# Nanobody mutations against a bacterial DUF1778 protein

A lone tyrosine was the only aromatic residue at the site studied on the target, a bacterial DUF1778 domain-containing protein. The rest of this mostly helical surface mixed aliphatic, polar and acidic side chains. The binder was a 126-residue nanobody, numbered sequentially rather than by an antibody scheme. All structures and outcomes were computed, not measured.

Target sequence: MATTVNFTGAVDRDLLKRAKIIAAKTDTSVNALFNAELRHLVETFEAAEATGNQNYRRLLDFSLGRLAGDEAMRALGIDSEEDLFLLMAQAHLPMPRLPDAVTGDMVEQLKSLAG

Starting nanobody: QVQLQESGGGLVQAGGSLRLSCAASGGTISNFDMAWFRQAPGKAREFAAGINAGDGSTDYEDSVKGRFTISRDNAKNTMYLQMNSLKPEDTAVYYCAALLQPFGIPLRELRNARYWGKGTQVTVSS

Predicted starting complex, target first:
């Protein structure tokens, strides 16, 4: 017997609006789309762990911002950002957001160039 | 960039043994699915043996099963193919191949691997 539960989360406003449009166009619901994506994540992670293959877990840590790009490359045993980005695409994982500190440094660099 | 270099090929009498090595640089081989392919004169390149990333499970082409053993040494970043009871039909250029993926694939499908060595010649005389 299948059981479902409710939960509450915060989501990006623009992302949710676009997801509602997609659901309408495909004659489904945001809830159905969300559950499909969550199932994919869970099943992919569990399959990778079952084989002892740590690559998916390392890519997920990078996606979540827990590893910097160079840390992720070292953990994966590669020396190419191109390979890292290809692996992220293959894993269907989003690139991490820039940390606030990196964003601040970049703004200061742009100001100094405009000088 | 991962680079692969085979060595250990040569001329050997039937019934003899050789050990091929595939040294990797620019990558950590324990994270890669890896395989040996071979190409005899006038024939297509064919799968011989493979080893999965992670748990190191292996697969072998039927004609070499029981005679060839694939292994890796993570400390030396090198994959090996121990070839025993060699036959003249084992004569071929042997290539190592590597592919890094988020999760494993069937080893025989490494024909489409991203990284290949230049090959090493194995010649088995009767």
């Amino acid at each position: 017997m299948a059981t479902t539960v409710n939960f509450t989360g915060a989501v990006d406003r623009d992302l949710l609006k676009r997801a509602k449009i997609i659901a309408a166009k495909t004659d489904t619901s945001v809830n159905a789309l969300f559950n499909a994506e969550l199932r994919h994540l869970v099943e992919t992670f569990e399959a990778a762990e079952a084989t002892g293959n740590q690559n998916y877990r390392r890519l997920l840590d990078f996606s979540l911002g827990r590893l910097a790009g160079d840390e992720a490359m070292r953990a994966l045993g590669i020396d190419s950002e191109e390979d890292l980005f290809l692996l992220m695409a293959q894993a269907h994982l989003p690139m991490p957001r820039l940390p606030d500190a990196v964003t601040g440094d970049m703004v200061e660099q742009l100001k100094s160039l405009a000088g | 960039q991962v680079q692969l270099q085979e060595s250990g090929g040569g001329l050997v009498q039937a019934g003899g043994s050789l050990r091929l090595s595939c040294a990797a640089s620019g990558g950590t081989i324990s994270n890669f699915d890896m395989a040996w392919f071979r190409q005899a004169p006038g024939k297509a390149r064919e799968f011989a043996a493979g080893i999965n990333a992670g748990d190191g499970s292996t697969d072998y082409e039927d004609s070499v099963k029981g005679r060839f053993t694939i292994s890796r040494d993570n400390a030396k970043n090198t994959m090996y193919l121990q070839m025993n009871s060699l036959k003249p039909e084992d004569t071929a250029v042997y290539y190592c191949a590597a592919l890094l993926q988020p999760f494993g694939i069937p080893l025989r499908e490494l024909r489409n691997a991203r990284y290949w060595g230049k090959g090493t010649q194995v010649t088995v005389s009767s």

## Leu100Ile

Leu100, in the nanobody's CDR3, had no assignable contacts because the starting design could not be placed reliably on the target. Here Leu100Ile raised predicted binding and was kept. Ile100 rested against target Asn55, Ile78 and Leu87. Branching nearer the backbone may have steadied the loop while preserving its hydrophobic character.

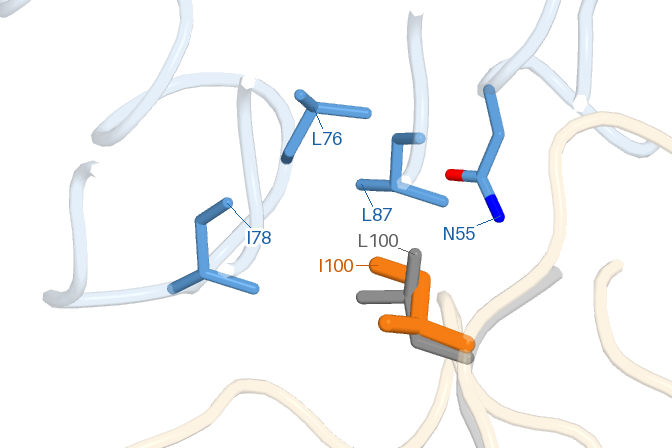
Leu100Ile, with the old side chain in gray, the new one in orange, and target Asn55, Leu76, Ile78 and Leu87 in blue. Dashes in these pictures mark polar contacts in a single prediction; only those that persist from model to model count as bonds in the text.

## Pro102Leu

Pro102 in CDR3 shared a backbone hydrogen bond with target Tyr56 and touched Leu59, Leu87, Gln90 and Ala91. The computed verdict on Pro102Leu was detrimental, so proline stayed. Leucine retained the packing and reached target Asn55, but the Tyr56 bond disappeared, as did one between binder Asp55 and target Thr51. In this background, those losses probably outweighed the gains at neighboring CDR3 residues.

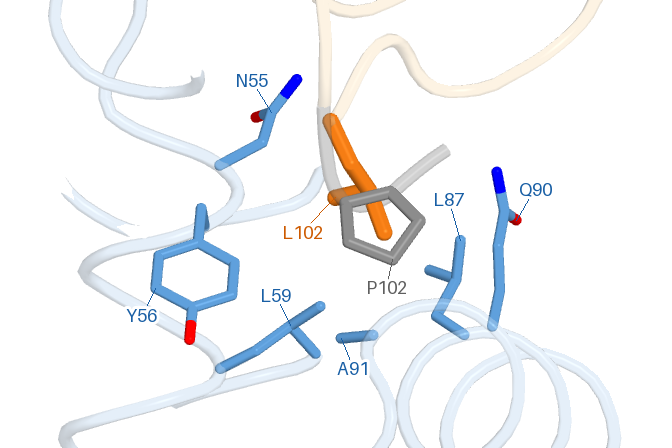
Pro102Leu with target Asn55, Tyr56, Leu59, Leu87, Gln90 and Ala91.

## Thr28Asn, Ile100Val and Pro102Arg

Thr28 in CDR1 bonded backbone to backbone with target Gly77, while Ile100 and Pro102 both met target Leu87. The triple mutant was a far worse binder in the prediction and was dropped. It had no dependable placement. Putting arginine's charge among target leucines was a plausible cause, though no mutation was isolated.

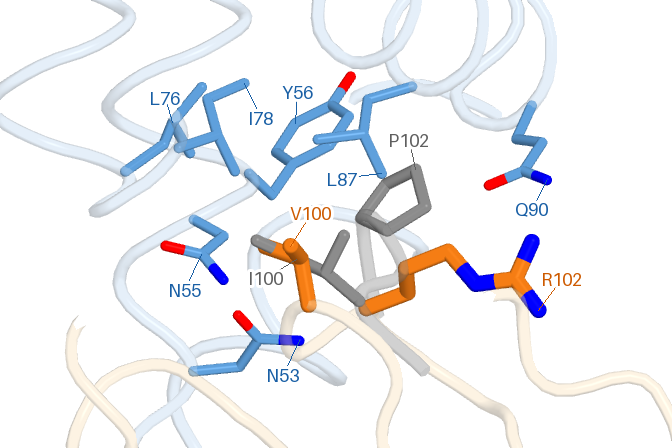
Pro102Arg and Ile100Val with target Asn55, Tyr56, Ile78, Leu87 and Gln90.

## Gln101Ser

Gln101 in CDR3 used its backbone to hydrogen-bond with target Asn55. Relative to the best design so far, Gln101Ser made the modelled interaction neither clearly stronger nor weaker, and it was not adopted. Serine formed the same bond, suggesting that the main chain mattered more than the side chain at this stage.

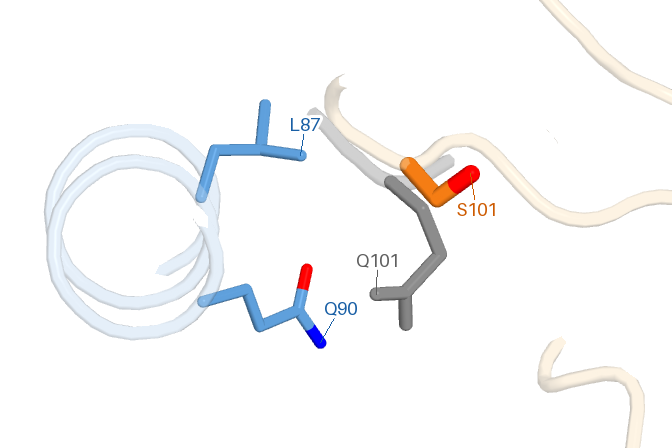
Gln101Ser with target Leu87 and Gln90.

## Gly26Asn

Gly26 in CDR1 only grazed the target loop from Gly77 to Asp79. Predicted affinity for Gly26Asn stayed about the same, and glycine remained. Asparagine merely brushed target Gly77 and Asp79, apparently finding no firm partner for its amide.

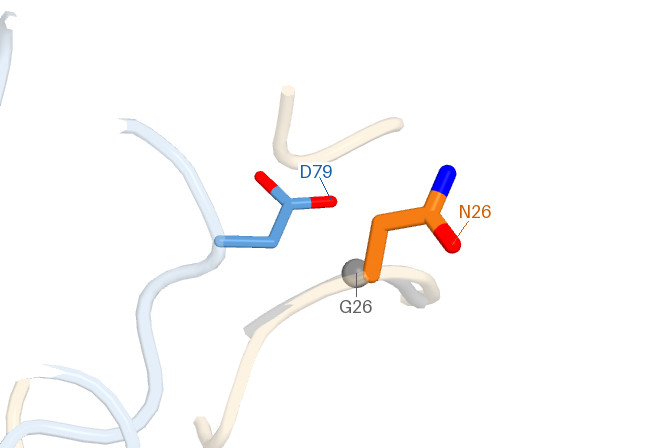
Gly26Asn with target Asp79.

## Thr28Ser, Asn31Phe, Phe103Tyr and Tyr115Trp

In CDR1, Thr28 hydrogen-bonded to target Gly77, and Asn31 to target Asn55, Arg58 and Leu76. In CDR3, Phe103 touched target Thr44 and Tyr115 bonded to target Asp83. In this mutant, predicted recognition was far poorer than in the best design so far, and it was discarded. No reliable complex emerged. Phenylalanine could not reproduce the side-chain bonds of Asn31, and tryptophan lacked the hydroxyl of Tyr115, so either could have contributed.

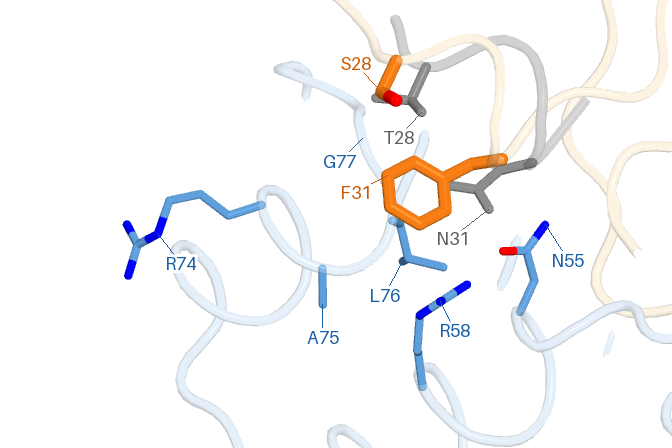
Asn31Phe and Thr28Ser with target Asn55, Arg58, Leu76 and Gly77.

## Phe32Leu, Ala53Gly and Gln101Gly

Phe32 in CDR1 leaned on target Ile78, Ala53 in CDR2 skimmed target Thr51 and Asn53, and Gln101 bonded to target Asn55. Here the mutations sharply lowered predicted binding and were not kept. The nanobody's position became uncertain, perhaps because two new glycines loosened its loops.

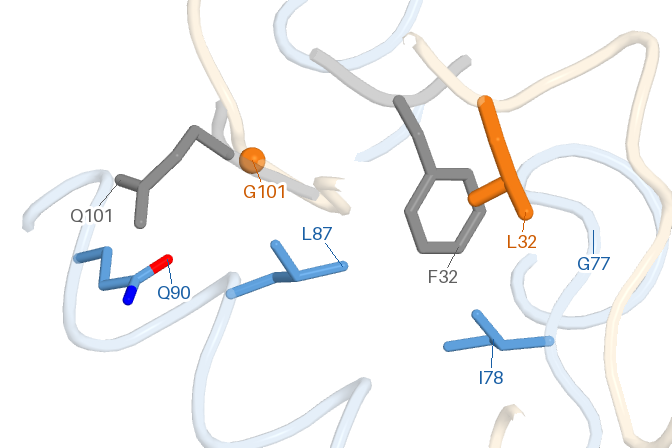
Gln101Gly and Phe32Leu with target Gly77, Ile78, Leu87 and Gln90.

## Thr28Gln, Asn52Ser, Pro102Leu and Gly104Ile

Thr28 and Pro102 held backbone bonds to target Gly77 and Tyr56, respectively. Asn52 in CDR2 had no consistent partner, and Gly104 in CDR3 hardly reached target Asn53. The computed verdict was beneficial, and all four mutations joined Ile100 in the best design so far.

The nanobody shifted on the target. Ile104 settled against target Ala50 and Thr51, and Leu102 against target Asn55, Leu59 and Ala91. Gln28 kept the Gly77 bond and added packing there, while Ser52 stayed unengaged. Binder Val2 and Gly26 gained backbone bonds to target Asp83 and Asp79, although Asn31 lost its bonds to target Asn55 and Arg58, and Phe32 left target Ile78. Since Pro102Leu alone had been unfavorable, its companions probably offset its cost or changed its surroundings.

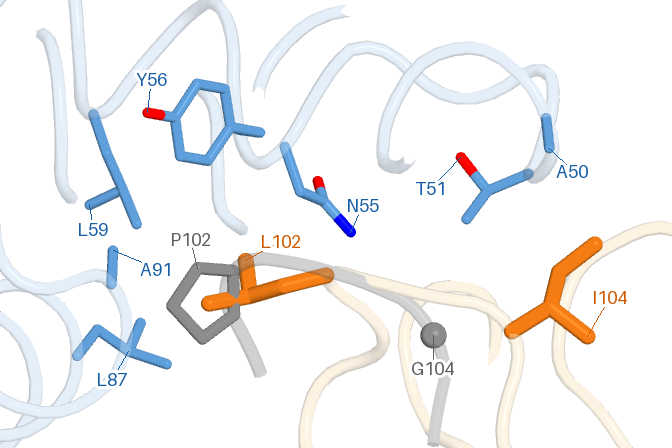
Pro102Leu and Gly104Ile with target Ala50, Thr51, Asn55, Leu59 and Ala91.

## Gly27Asp

Gly27 in CDR1 made only glancing contact with target Gly77 and Ile78. Gly27Asp gave a far worse predicted binder and was rejected. Aspartate pressed on target Gly77, and the backbone bonds from binder Val2, Gly26 and Gln28 all vanished. A new salt bridge between binder Arg114 and target Asp83 did not compensate. Glycine probably allowed a close fit that a charged side chain near target Asp79 disturbed.

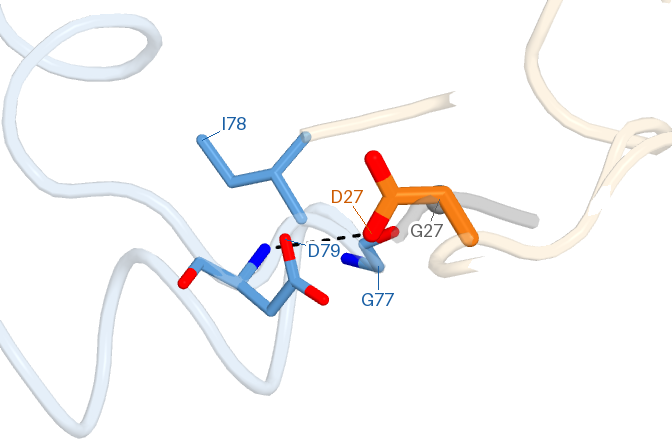
Gly27Asp with target Gly77, Ile78 and Asp79.

## Ile104Tyr

Ile104 lay against target Ala50 and Thr51. Relative to the best design so far, Ile104Tyr weakened the modelled interaction, so isoleucine stayed. Tyrosine lost Ala50 and scarcely met Thr51, suggesting that its long, flat side chain fitted these small residues less well.

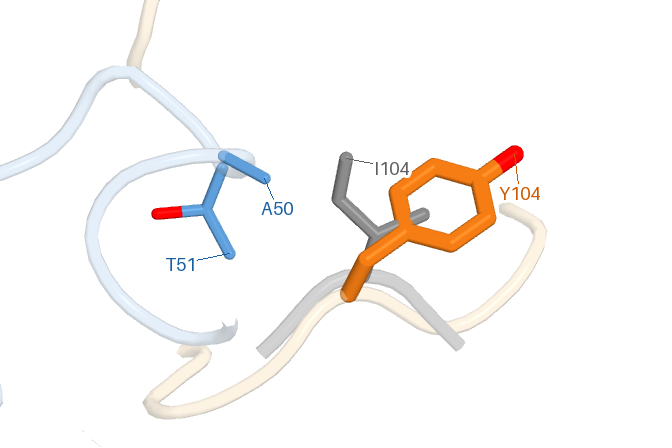
Ile104Tyr with target Ala50 and Thr51.

## Gly26Ser, Asn31Gln and Arg114Lys

Gly26 and Asn31 bonded to the backbones of target Asp79 and Leu76, respectively, and Arg114 in CDR3 touched target Leu86. Predicted affinity for this mutant went down, and it was set aside. Ser26 hydrogen-bonded to target Asp79, Gln31 bonded to target Asn55 and Ala75, and Lys114 formed a salt bridge with target Asp83. However, the main-chain pairing at binder position 26 and the Val2 bond were lost, and may have been worth more.

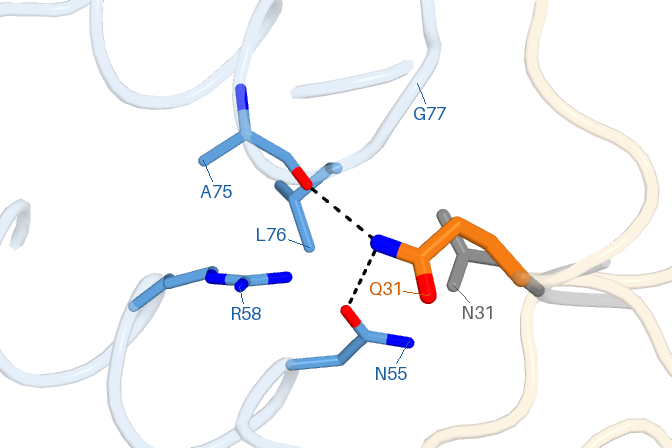
Asn31Gln with target Asn55, Arg58, Ala75, Leu76 and Gly77.

## Asn31Val, Gln101Tyr and Leu102Gln

Asn31 bonded to target Leu76, Gln101 engaged target Thr51, Asn53 and Asn55, and Leu102 touched target Asn55, Leu59 and Ala91. Predicted recognition was far poorer in this mutant, which was not carried forward. No trustworthy arrangement remained to inspect. Removing two hydrogen-bonding amides while making a hydrophobic contact polar may have been jointly responsible.

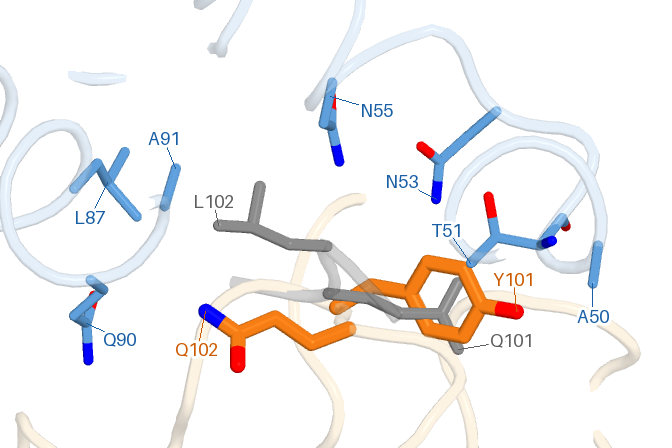
Leu102Gln and Gln101Tyr, laid onto the earlier design's pose, with target Thr51, Asn53, Asn55, Leu87 and Ala91.

## Leu102Tyr

Leu102 sat among target Asn55, Leu59 and Ala91. Here Leu102Tyr greatly lowered predicted binding, and leucine was retained. Tyrosine additionally reached target Thr44, Tyr56 and Gln90 and bonded to the backbones of Gln90 and Ala91. These richer contacts did not explain the drop, although binder Phe103 lost its contact with target Tyr56, possibly through crowding.

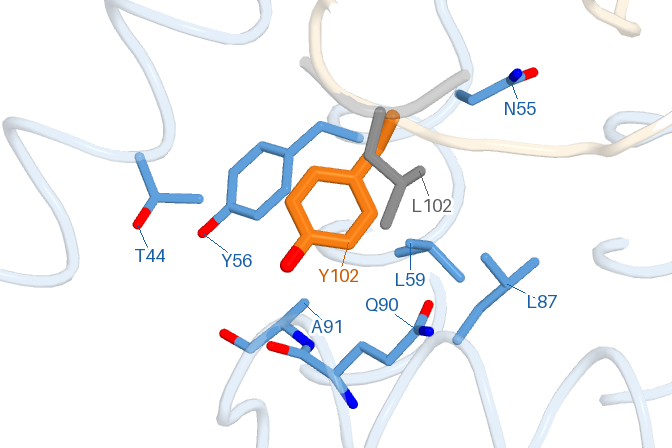
Leu102Tyr with target Thr44, Tyr56, Leu59, Gln90 and Ala91.

## Gln28Thr, Ile100Leu, Gln101Arg and Ile104Glu

Gln28 met target Gly77, Ile100 touched target Leu87, Gln101 engaged target Thr51, Asn53 and Asn55, and Ile104 covered target Ala50 and Thr51. The computed verdict was strongly detrimental, and none of the mutations was kept. Thr28 preserved the contacts at its position, and Leu100 added target Asn55 and Leu76. Arg101 retained only backbone bonds, while Glu104 touched target Ala50 and bonded to the Thr51 backbone. The lost glutamine contacts or the two new charges may have been to blame.

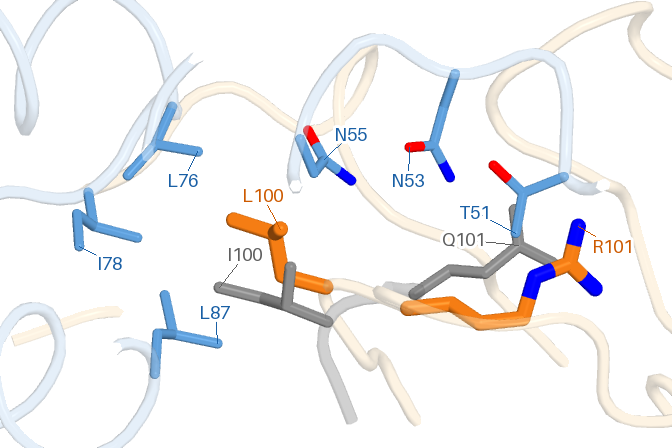
Gln101Arg and Ile100Leu with target Thr51, Asn53, Asn55, Leu76 and Leu87.

## Asp55Gly, Leu99Glu and Arg114Tyr

Binder Asp55 in CDR2 by now had no lasting contact. In CDR3, Leu99 grazed target Gln90 and Arg114 rested on target Leu86. The mutant was a better predicted binder and was adopted. Gly55 remained unengaged, Glu99 stayed marginal, Tyr114 lay on target Leu86, and Ile100 regained target Asn55. An aromatic ring may have suited Leu86 better than arginine did, but the contacts changed too little to assign credit.

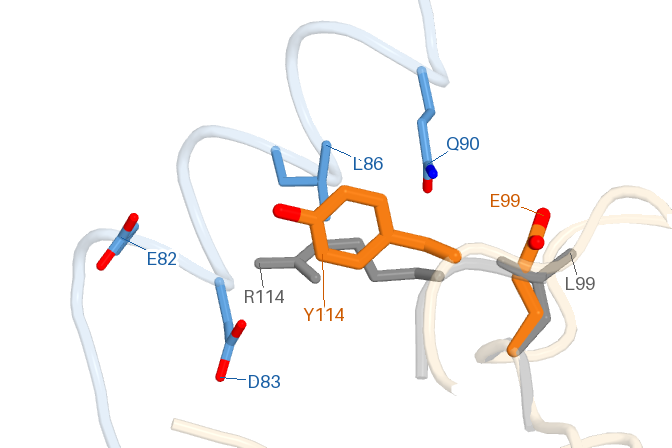
Arg114Tyr and Leu99Glu with target Glu82, Asp83, Leu86 and Gln90.

## The resulting design

The best design overall carried Thr28Gln, Asn52Ser, Asp55Gly, Leu99Glu, Leu100Ile, Pro102Leu, Gly104Ile and Arg114Tyr. It was predicted to bind far better than the start, with moderate confidence in the interface.

Final nanobody: QVQLQESGGGLVQAGGSLRLSCAASGGQISNFDMAWFRQAPGKAREFAAGISAGGGSTDYEDSVKGRFTISRDNAKNTMYLQMNSLKPEDTAVYYCAAEIQLFIIPLRELRNAYYWGKGTQVTVSS

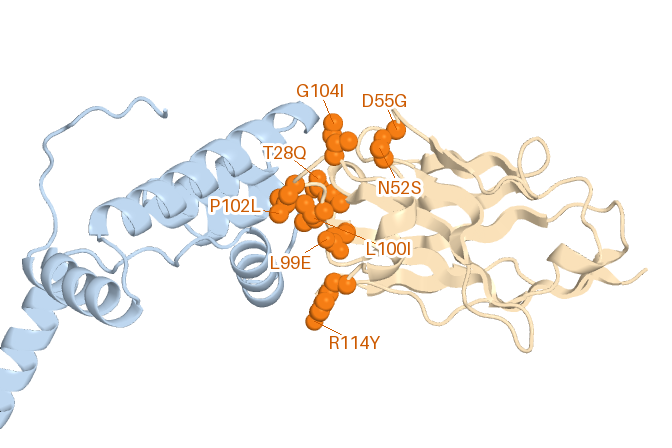
The final complex, with the target in pale blue, the binder in pale orange and side chains differing from the start as orange spheres.

## What the target wanted from a binder

The predictions favored a largely hydrophobic CDR3 against the target's helices. Binder Ile100 and Leu102 covered target Asn55, Leu59 and Leu87, and Ile104 covered target Ala50 and Thr51. The ring of Phe103 met target Thr44, Ala47, Ala48 and Tyr56, while Gln101 supplied a neutral amide for target Asn53. Tyr114 and Tyr115 added packing with target Leu86 and a hydrogen bond to target Asp83.

They also favored bonds involving the main chain, from binder Gln1, Val2, Gly26, Gln28 and Asn31 to the target stretch between Leu76 and Asp83, with glycine kept at binder position 27. The clearest things to avoid were aspartate at 27 and tyrosine at 102 or 104. Charges at 101, 102 or 104 and hydrophobic replacements for Asn31 also fared badly, though only combinations tested them. Extra contacts did not reliably improve predicted binding, particularly when backbone bonds were lost in exchange.